# Side-chain chemistry at a nanobody interface with a HEPN domain

A largely helical protein surface that mixes charged, polar and hydrophobic side chains poses a chemical problem: a binder must cover the nonpolar patches without leaving nearby polar groups buried and unpaired. The target here is a HEPN domain-containing protein from a Planctomycetota bacterium, and the binder is a 124-residue nanobody (VHH).

Target sequence: MKKDVQKHLESAEDFLRESEYLYSGGFFRGTIGRAYYAMFHAATALLLHKGIERSSHHAIISAFGEYLAQPRVVDPKFHKYFIEAFTLRNDCDYLAPFAPEEAQARTTLQRAREFVATCRELCL

Starting nanobody: QVQLVESGGGLVQAGGSLRLSCAASRRTDDLNSVAWFRQAPGKEREFVAKIRWDSGFTTYGDSVKGRFTISRDKGKNTVYLQMDSLKPEDTAVYYCAAYSLSNLSRDPFEADYWGQGTQVTVSS

In silico complex, binder last:
Amino acid sequence: MKKDVQKHLESAEDFLRESEYLYSGGFFRGTIGRAYYAMFHAATALLLHKGIERSSHHAIISAFGEYLAQPRVVDPKFHKYFIEAFTLRNDCDYLAPFAPEEAQARTTLQRAREFVATCRELCL
Amino acid sequence: QVQLVESGGGLVQAGGSLRLSCAASRRTDDLNSVAWFRQAPGKEREFVAKIRWDSGFTTYGDSVKGRFTISRDKGKNTVYLQMDSLKPEDTAVYYCAAYSLSNLSRDPFEADYWGQGTQVTVSS
């Protein structure tokens, strides 16, 4: 595994742990934000593993869809999870006051765990 | 292309109720979310409520939380805004906005599709 890929997977795991901590403390905006970053780094790692490099959130999400979800390298549900997490995090940041419910945060964290695990497995 | 058709606006006494509808013409399988915004004369457009098309999760602006309920009917490609306990400050043009799965703008006002707006007037 290339160093760049491994570093992104490690960042994804770190963001998952941070998300879990924030969730247990009732910080649901933070839970969502960290869960999104976990997905972002896992997606970046898998794309790099496939020789695809992008430098923006939009470009990573689009490339994930085009190169991984559409050809079913990953289940297409993961692209939907990624988009939903991205837009929910943006809503938390830009539609103030925007207060996500516990169920939204819990669902986003659970999806991020599955997303990261899938990306890590495909990088092996 | 999705076309949004709004209905249900009108004049109502303070304390009364209205139900707005926003019907989408087709292609609901590529929708990420639908939101309601409102704009009173001389004011900036304000977020009212958003529903995630796939998950059904809802979010509300603080000024309407507890009084307004957003819902959707996937079978009818329609989003509703039930407005209860209406106040004169709820007087505005209400717009529905739709965000496709391919829309990754961070600006929540850059929706793919907007309805024409429907007037809601709450008399004191």

All structures and effects described are computed predictions, not measurements. Numbering is sequential along each chain, with no antibody scheme applied. Each candidate makes one substitution in the working design, the best binder sequence up to that point, and is compared with it.

## CDR3 and the patch around target Phe86

Carrying Leu104His, the binder is predicted to interact far more weakly with the target than the working design does. Leu104 rests against target His58, Ile61, Ile83 and Phe86, whereas the histidine variant has no reliable bound structure. A polar imidazole probably suits this mostly hydrophobic patch poorly, and leucine stays.

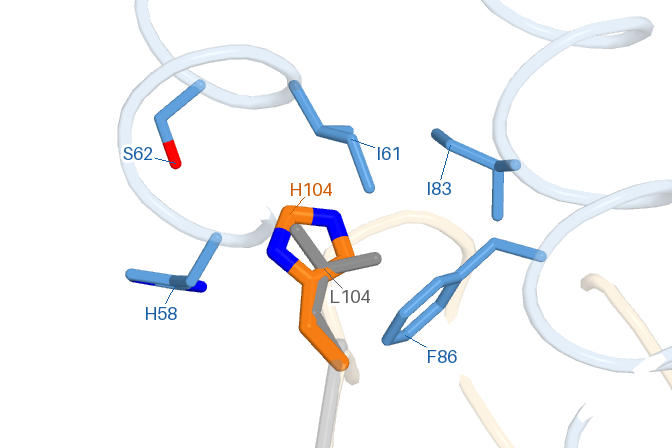
Leu104His near target His58, Ile61, Ile83 and Phe86, with the old side chain gray, the new one orange and target residues blue. Dashes in these pictures mark polar contacts in a single prediction; the discussion ignores those that don't recur across predictions.

## CDR2, from target Asp91 to Thr107

Relative to the working design, Lys50His seems to strongly disfavor complex formation in the model. Lys50 lies against target Asp91 and forms a salt bridge with it; with histidine, the complex cannot be placed with confidence. Shorter and mostly uncharged, histidine is unlikely to replace that ion pair, so lysine is retained.

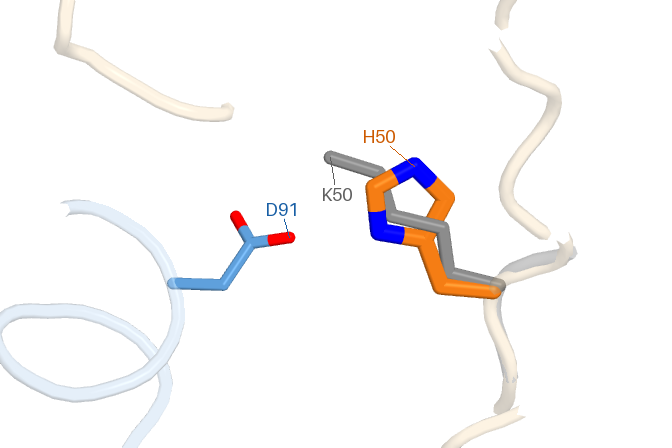
Lys50His beside target Asp91, with the variant laid onto the earlier design's pose.

With Phe57Lys in place, predicted engagement of the target is much poorer. The phenyl ring covers target Ala103, Gln104 and Thr107, and no dependable arrangement emerges for lysine. These residues offer carbon surface but no countercharge, which may explain the loss. The substitution is dropped.

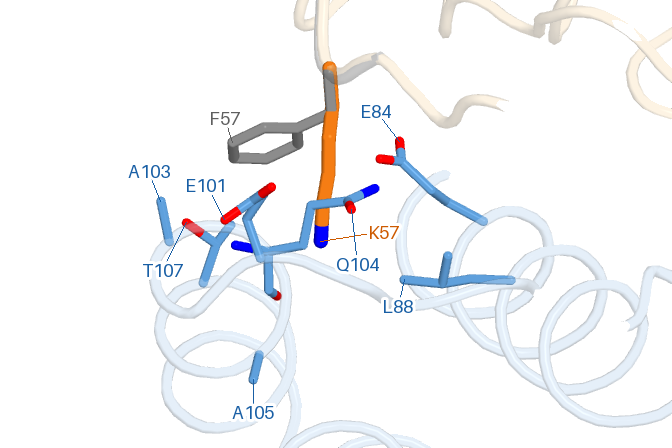
Phe57Lys near target Ala103, Gln104 and Thr107, with the variant laid onto the earlier design's pose.

As a variant of the working design, Thr59Arg is expected to be a far weaker binder. Thr59 touches Phe98 in a target loop, while the arginine variant's binding mode is uncertain. A long, charged side chain plausibly crowds a space that accommodates a compact one, and threonine remains.

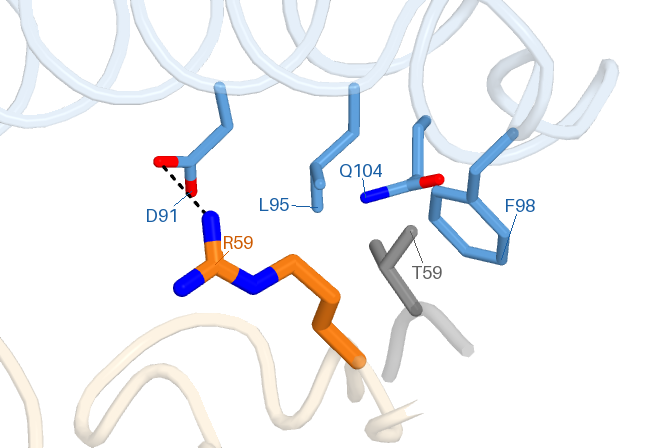
Thr59Arg near target Asp91, Leu95, Phe98 and Gln104.

Phe57Val produces much weaker predicted binding and is also set aside. In place of the ring's contacts with target Ala103, Gln104 and Thr107, there is no trustworthy interface to inspect. Hydrophobicity alone appears insufficient: valine, short and branched next to the backbone, may not reach this surface.

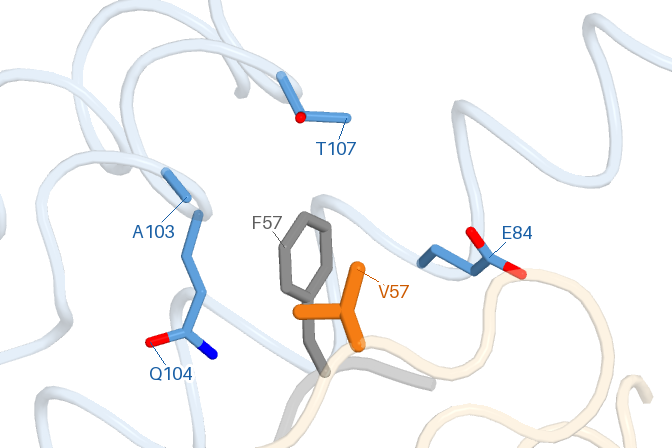
Phe57Val near target Ala103, Gln104 and Thr107.

## CDR3 beside target Ile61

Carrying Leu104Trp, the binder forms a far weaker modelled interaction than the working design. Leucine's fit against target His58, Ile61, Ile83 and Phe86 gives way to an unreliable placement of the binder. The two-ring indole may be too large, or its NH may lack a partner. Leu104 is kept.

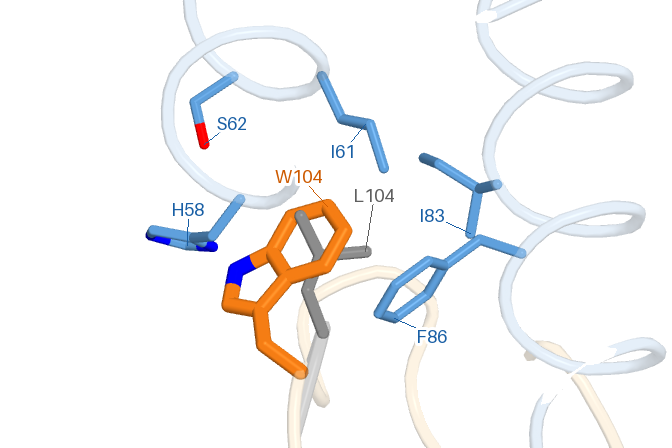
Leu104Trp near target His58, Ile61, Ile83 and Phe86.

## CDR2 along the helix from target Glu84 to Asp91

Relative to the working design, Arg52Tyr is predicted to strongly favor complex formation. Arg52 lies on target Glu84 and Leu88, hydrogen-bonds to Thr87 and forms a salt bridge with Asp91. Tyr52 packs against all four and hydrogen-bonds to Asp91. Two backbone hydrogen bonds also appear, joining binder Ser55 to target Glu84 and binder Leu104 to target His58.

A rigid ring probably covers this helix better than a flexible arginine, while its hydroxyl still serves the carboxylate. Giving up the salt bridge may cost little because binder Lys50 also pairs with Asp91. Arg52Tyr joins the working design.

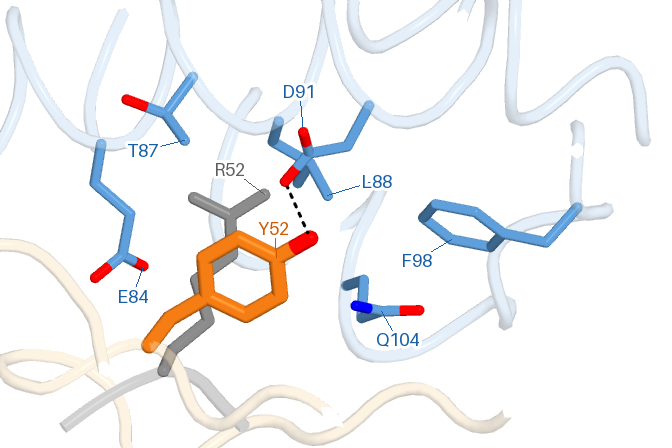
Arg52Tyr near target Glu84, Thr87, Leu88 and Asp91.

## CDR3 between target His58 and Tyr94

With Ser105Asp in place, the target is predicted to be engaged far less well. Ser105 has no persistent target contact, whereas aspartate touches target His58 and hydrogen-bonds to it. Binder Phe109 also meets target Leu95, but binder Arg106 loses its packing on target Asn90 and Tyr94. The new bond may come at the price of a shifted loop or a partly buried charge. Serine stays.

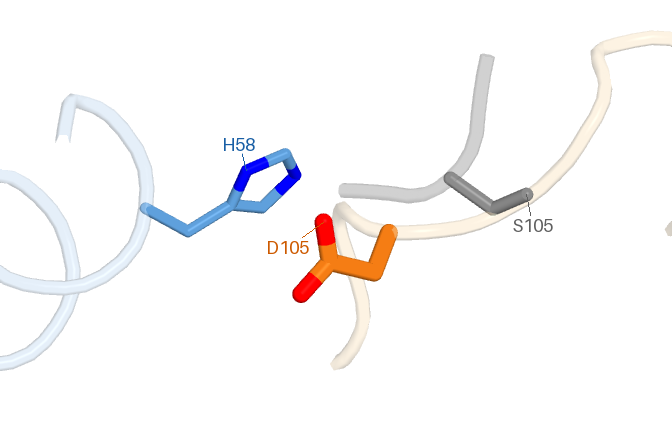
Ser105Asp beside target His58.

As a variant of the working design, Arg106Tyr is expected to bind about equally well. Both side chains lie against target Asn90 and Tyr94, and an added contact between binder Pro108 and Tyr94 brings no clear benefit. The position seems to need packing surface more than positive charge. The working design keeps arginine.

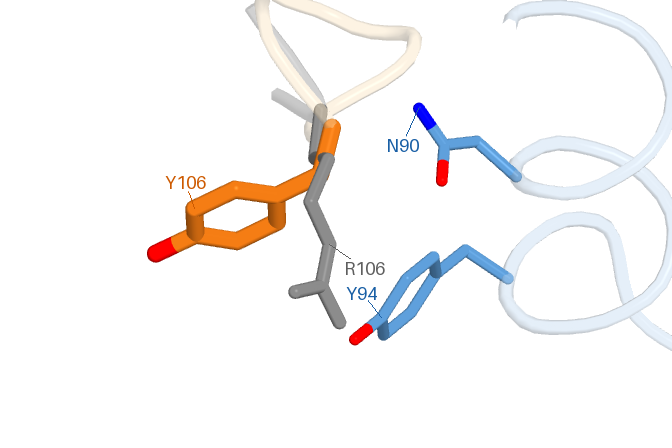
Arg106Tyr beside target Asn90 and Tyr94.

## CDR1 and CDR2 around target Glu84 and Thr87

Ser55Gly gives much weaker computed binding. Ser55 hydrogen-bonds to target Glu84 through both side chain and backbone, while glycine holds no lasting contact. Binder Asn32 also loses contact with target Ile83, as does binder Tyr52 with Glu84. Removing the hydroxyl and adding backbone flexibility probably loosens the surrounding interface, and serine is retained.

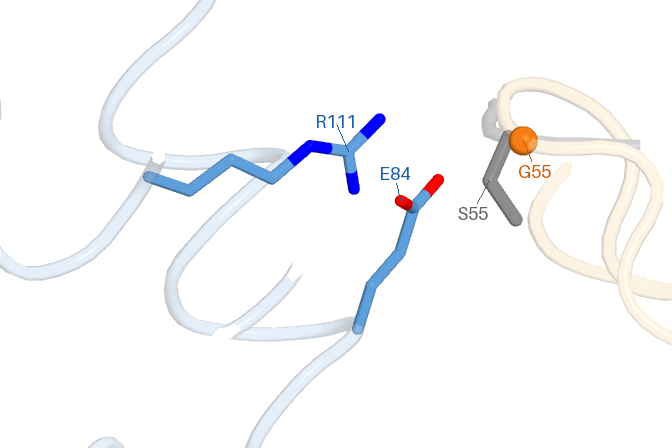
Ser55Gly near target Glu84 and Arg111.

Carrying Asn32Gln, the binder is predicted to interact more strongly than the working design. Asn32 touches target Ile83 and hydrogen-bonds to Thr87; glutamine preserves both contacts and also packs against Thr87. The backbone of binder Asp54 gains a hydrogen bond to target Glu84. One more methylene apparently lets the same amide sit more snugly on the helix, and Asn32Gln is carried forward.

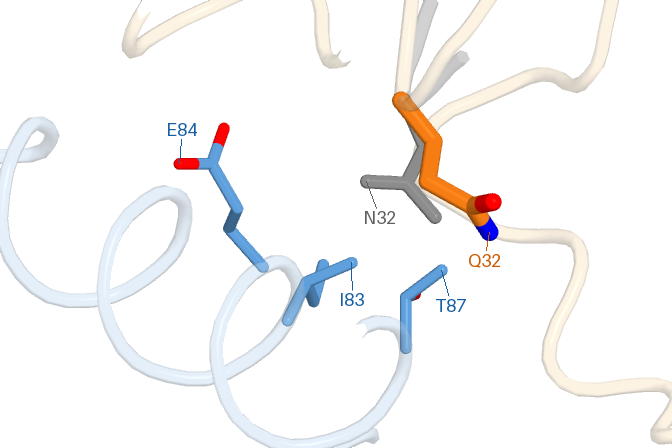
Asn32Gln near target Ile83, Glu84 and Thr87.

## CDR2 against target Gln104 and Arg111

Relative to the working design, Phe57Leu seems to favor complex formation in the model. Leucine covers the same target residues as phenylalanine, Ala103, Gln104 and Thr107, and the backbone of binder Thr58 now hydrogen-bonds to Gln104. Longer than valine but smaller than phenylalanine, leucine may reach the surface while letting the backbone approach. Phe57Leu enters the working design.

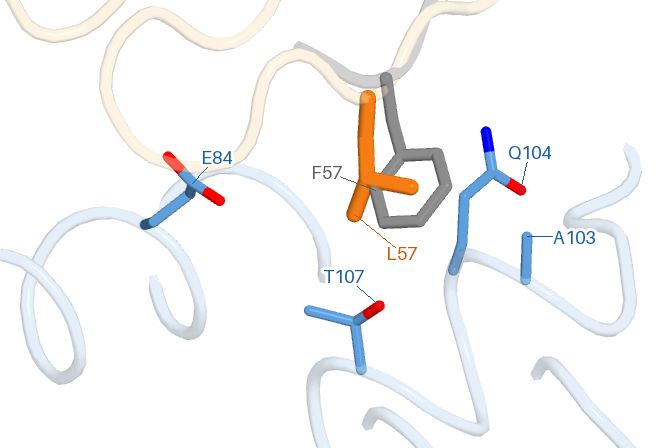
Phe57Leu near target Ala103, Gln104 and Thr107.

With Asp54Glu in place, predicted engagement of the target is poorer. Asp54 touches target Lys80, forms a salt bridge with Arg111 and makes a backbone hydrogen bond to Glu84, despite their like charges. Glutamate keeps only the Lys80 contact. The longer side chain presumably misplaces the carboxylate, at a cost that exceeds any relief from repulsion. Aspartate remains.

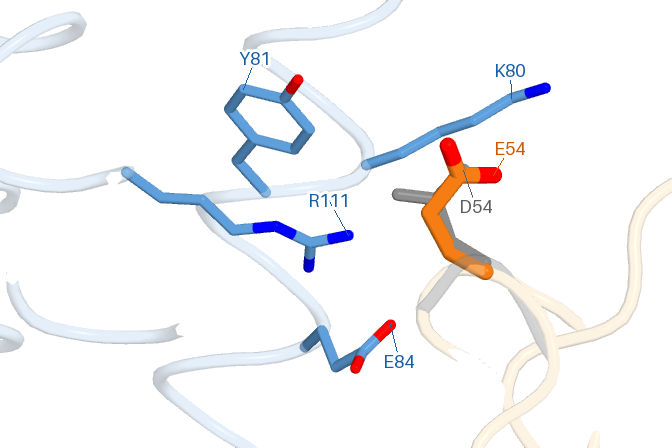
Asp54Glu near target Lys80, Glu84 and Arg111.

## CDR3 against target His58 and Phe86

As a variant of the working design, Leu104Phe is predicted to be a comparably effective binder. Like leucine at this stage, phenylalanine contacts target His58, Ile61 and Phe86. The backbone hydrogen bond to His58 disappears, while binder Arg106 regains contact with target Tyr94. Given the histidine and tryptophan results, the patch appears to accept wholly nonpolar side chains of moderate size. Leucine stays.

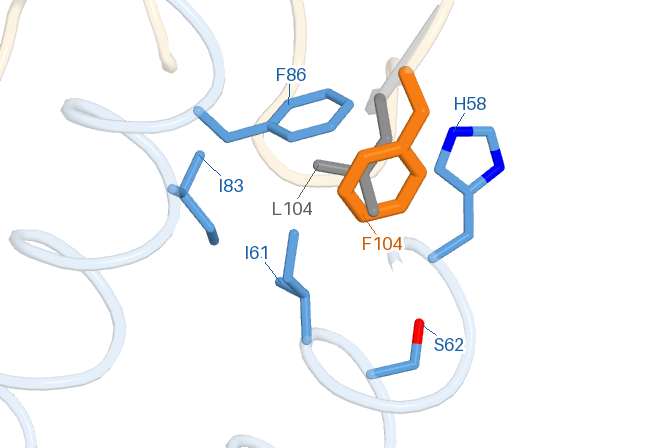
Leu104Phe near target His58, Ile61 and Phe86.

## CDR2 along the helix from target Ala103 to Thr107

What Leu57Tyr produces is far weaker predicted binding. Leucine's packing on target Ala103, Gln104 and Thr107 shrinks to Gln104 alone, and the backbone hydrogen bond from binder Thr58 is lost. Since phenylalanine covers all three residues in earlier designs, the added hydroxyl is a likely cause, through its bulk or polarity. Leu57 is kept.

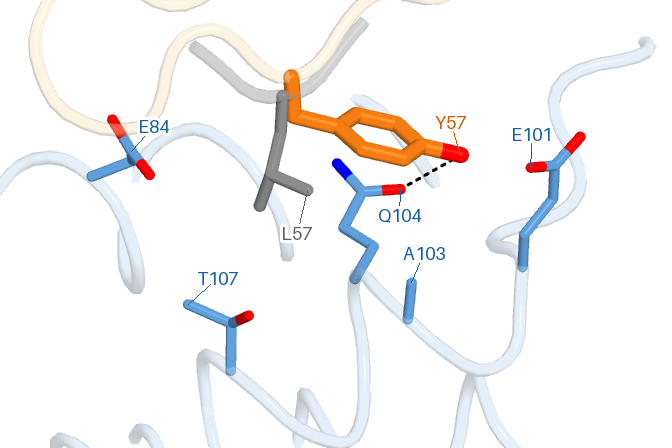
Leu57Tyr near target Ala103, Gln104 and Thr107.

Carrying Thr58Ser, the binder forms a modelled interaction that roughly matches that of the working design. Both residues hydrogen-bond to target Gln104 through the backbone, so threonine's methyl group probably contributes little. The working design is unchanged.

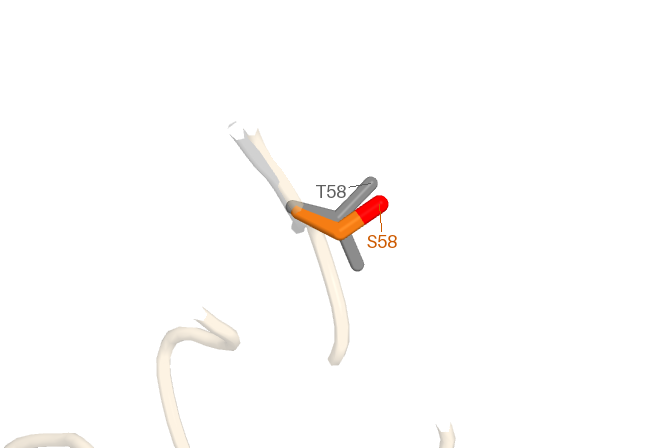
Thr58Ser, with no target residue close enough to be drawn.

## The resulting interface

The best design overall combines Asn32Gln, Arg52Tyr and Phe57Leu. It is predicted to bind far better than the starting nanobody, and its interface is modelled with confidence.

Final sequence: QVQLVESGGGLVQAGGSLRLSCAASRRTDDLQSVAWFRQAPGKEREFVAKIYWDSGLTTYGDSVKGRFTISRDKGKNTVYLQMDSLKPEDTAVYYCAAYSLSNLSRDPFEADYWGQGTQVTVSS

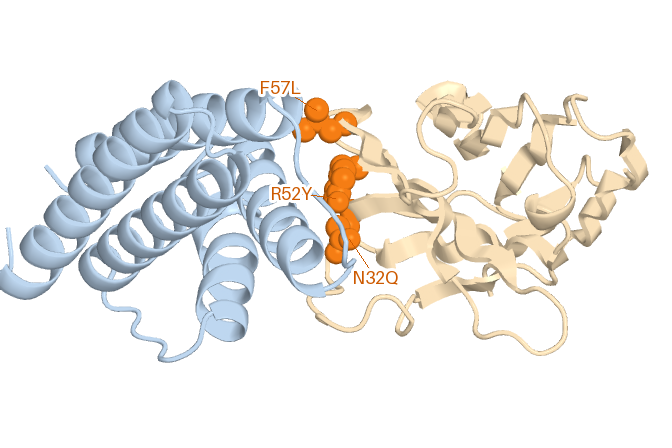
The whole final complex, with the target pale blue, the binder pale orange and the side chains that differ from the start as orange spheres.

The predictions favor a binder that covers the target helix from Glu84 to Asp91 while pairing its polar groups. On the binder, this means a hydrogen-bonding aromatic, tyrosine, at 52, a lysine at 50 for target Asp91, and a glutamine at 32 for Thr87. It also means a serine hydroxyl at 55 for target Glu84 and a short carboxylate at 54 for Arg111.

On either side, the predictions favor nonpolar side chains of matched size: leucine at binder position 57 against target Ala103, Gln104 and Thr107, and leucine or phenylalanine at 104 against His58, Ile61 and Phe86. A compact threonine suits 59, while 58 tolerates serine and 106 tolerates tyrosine. They disfavor charged, polar or undersized residues at 57, histidine or tryptophan at 104, histidine at 50, glutamate at 54, glycine at 55, arginine at 59 and aspartate at 105, where a new hydrogen bond coincides with lost packing next door.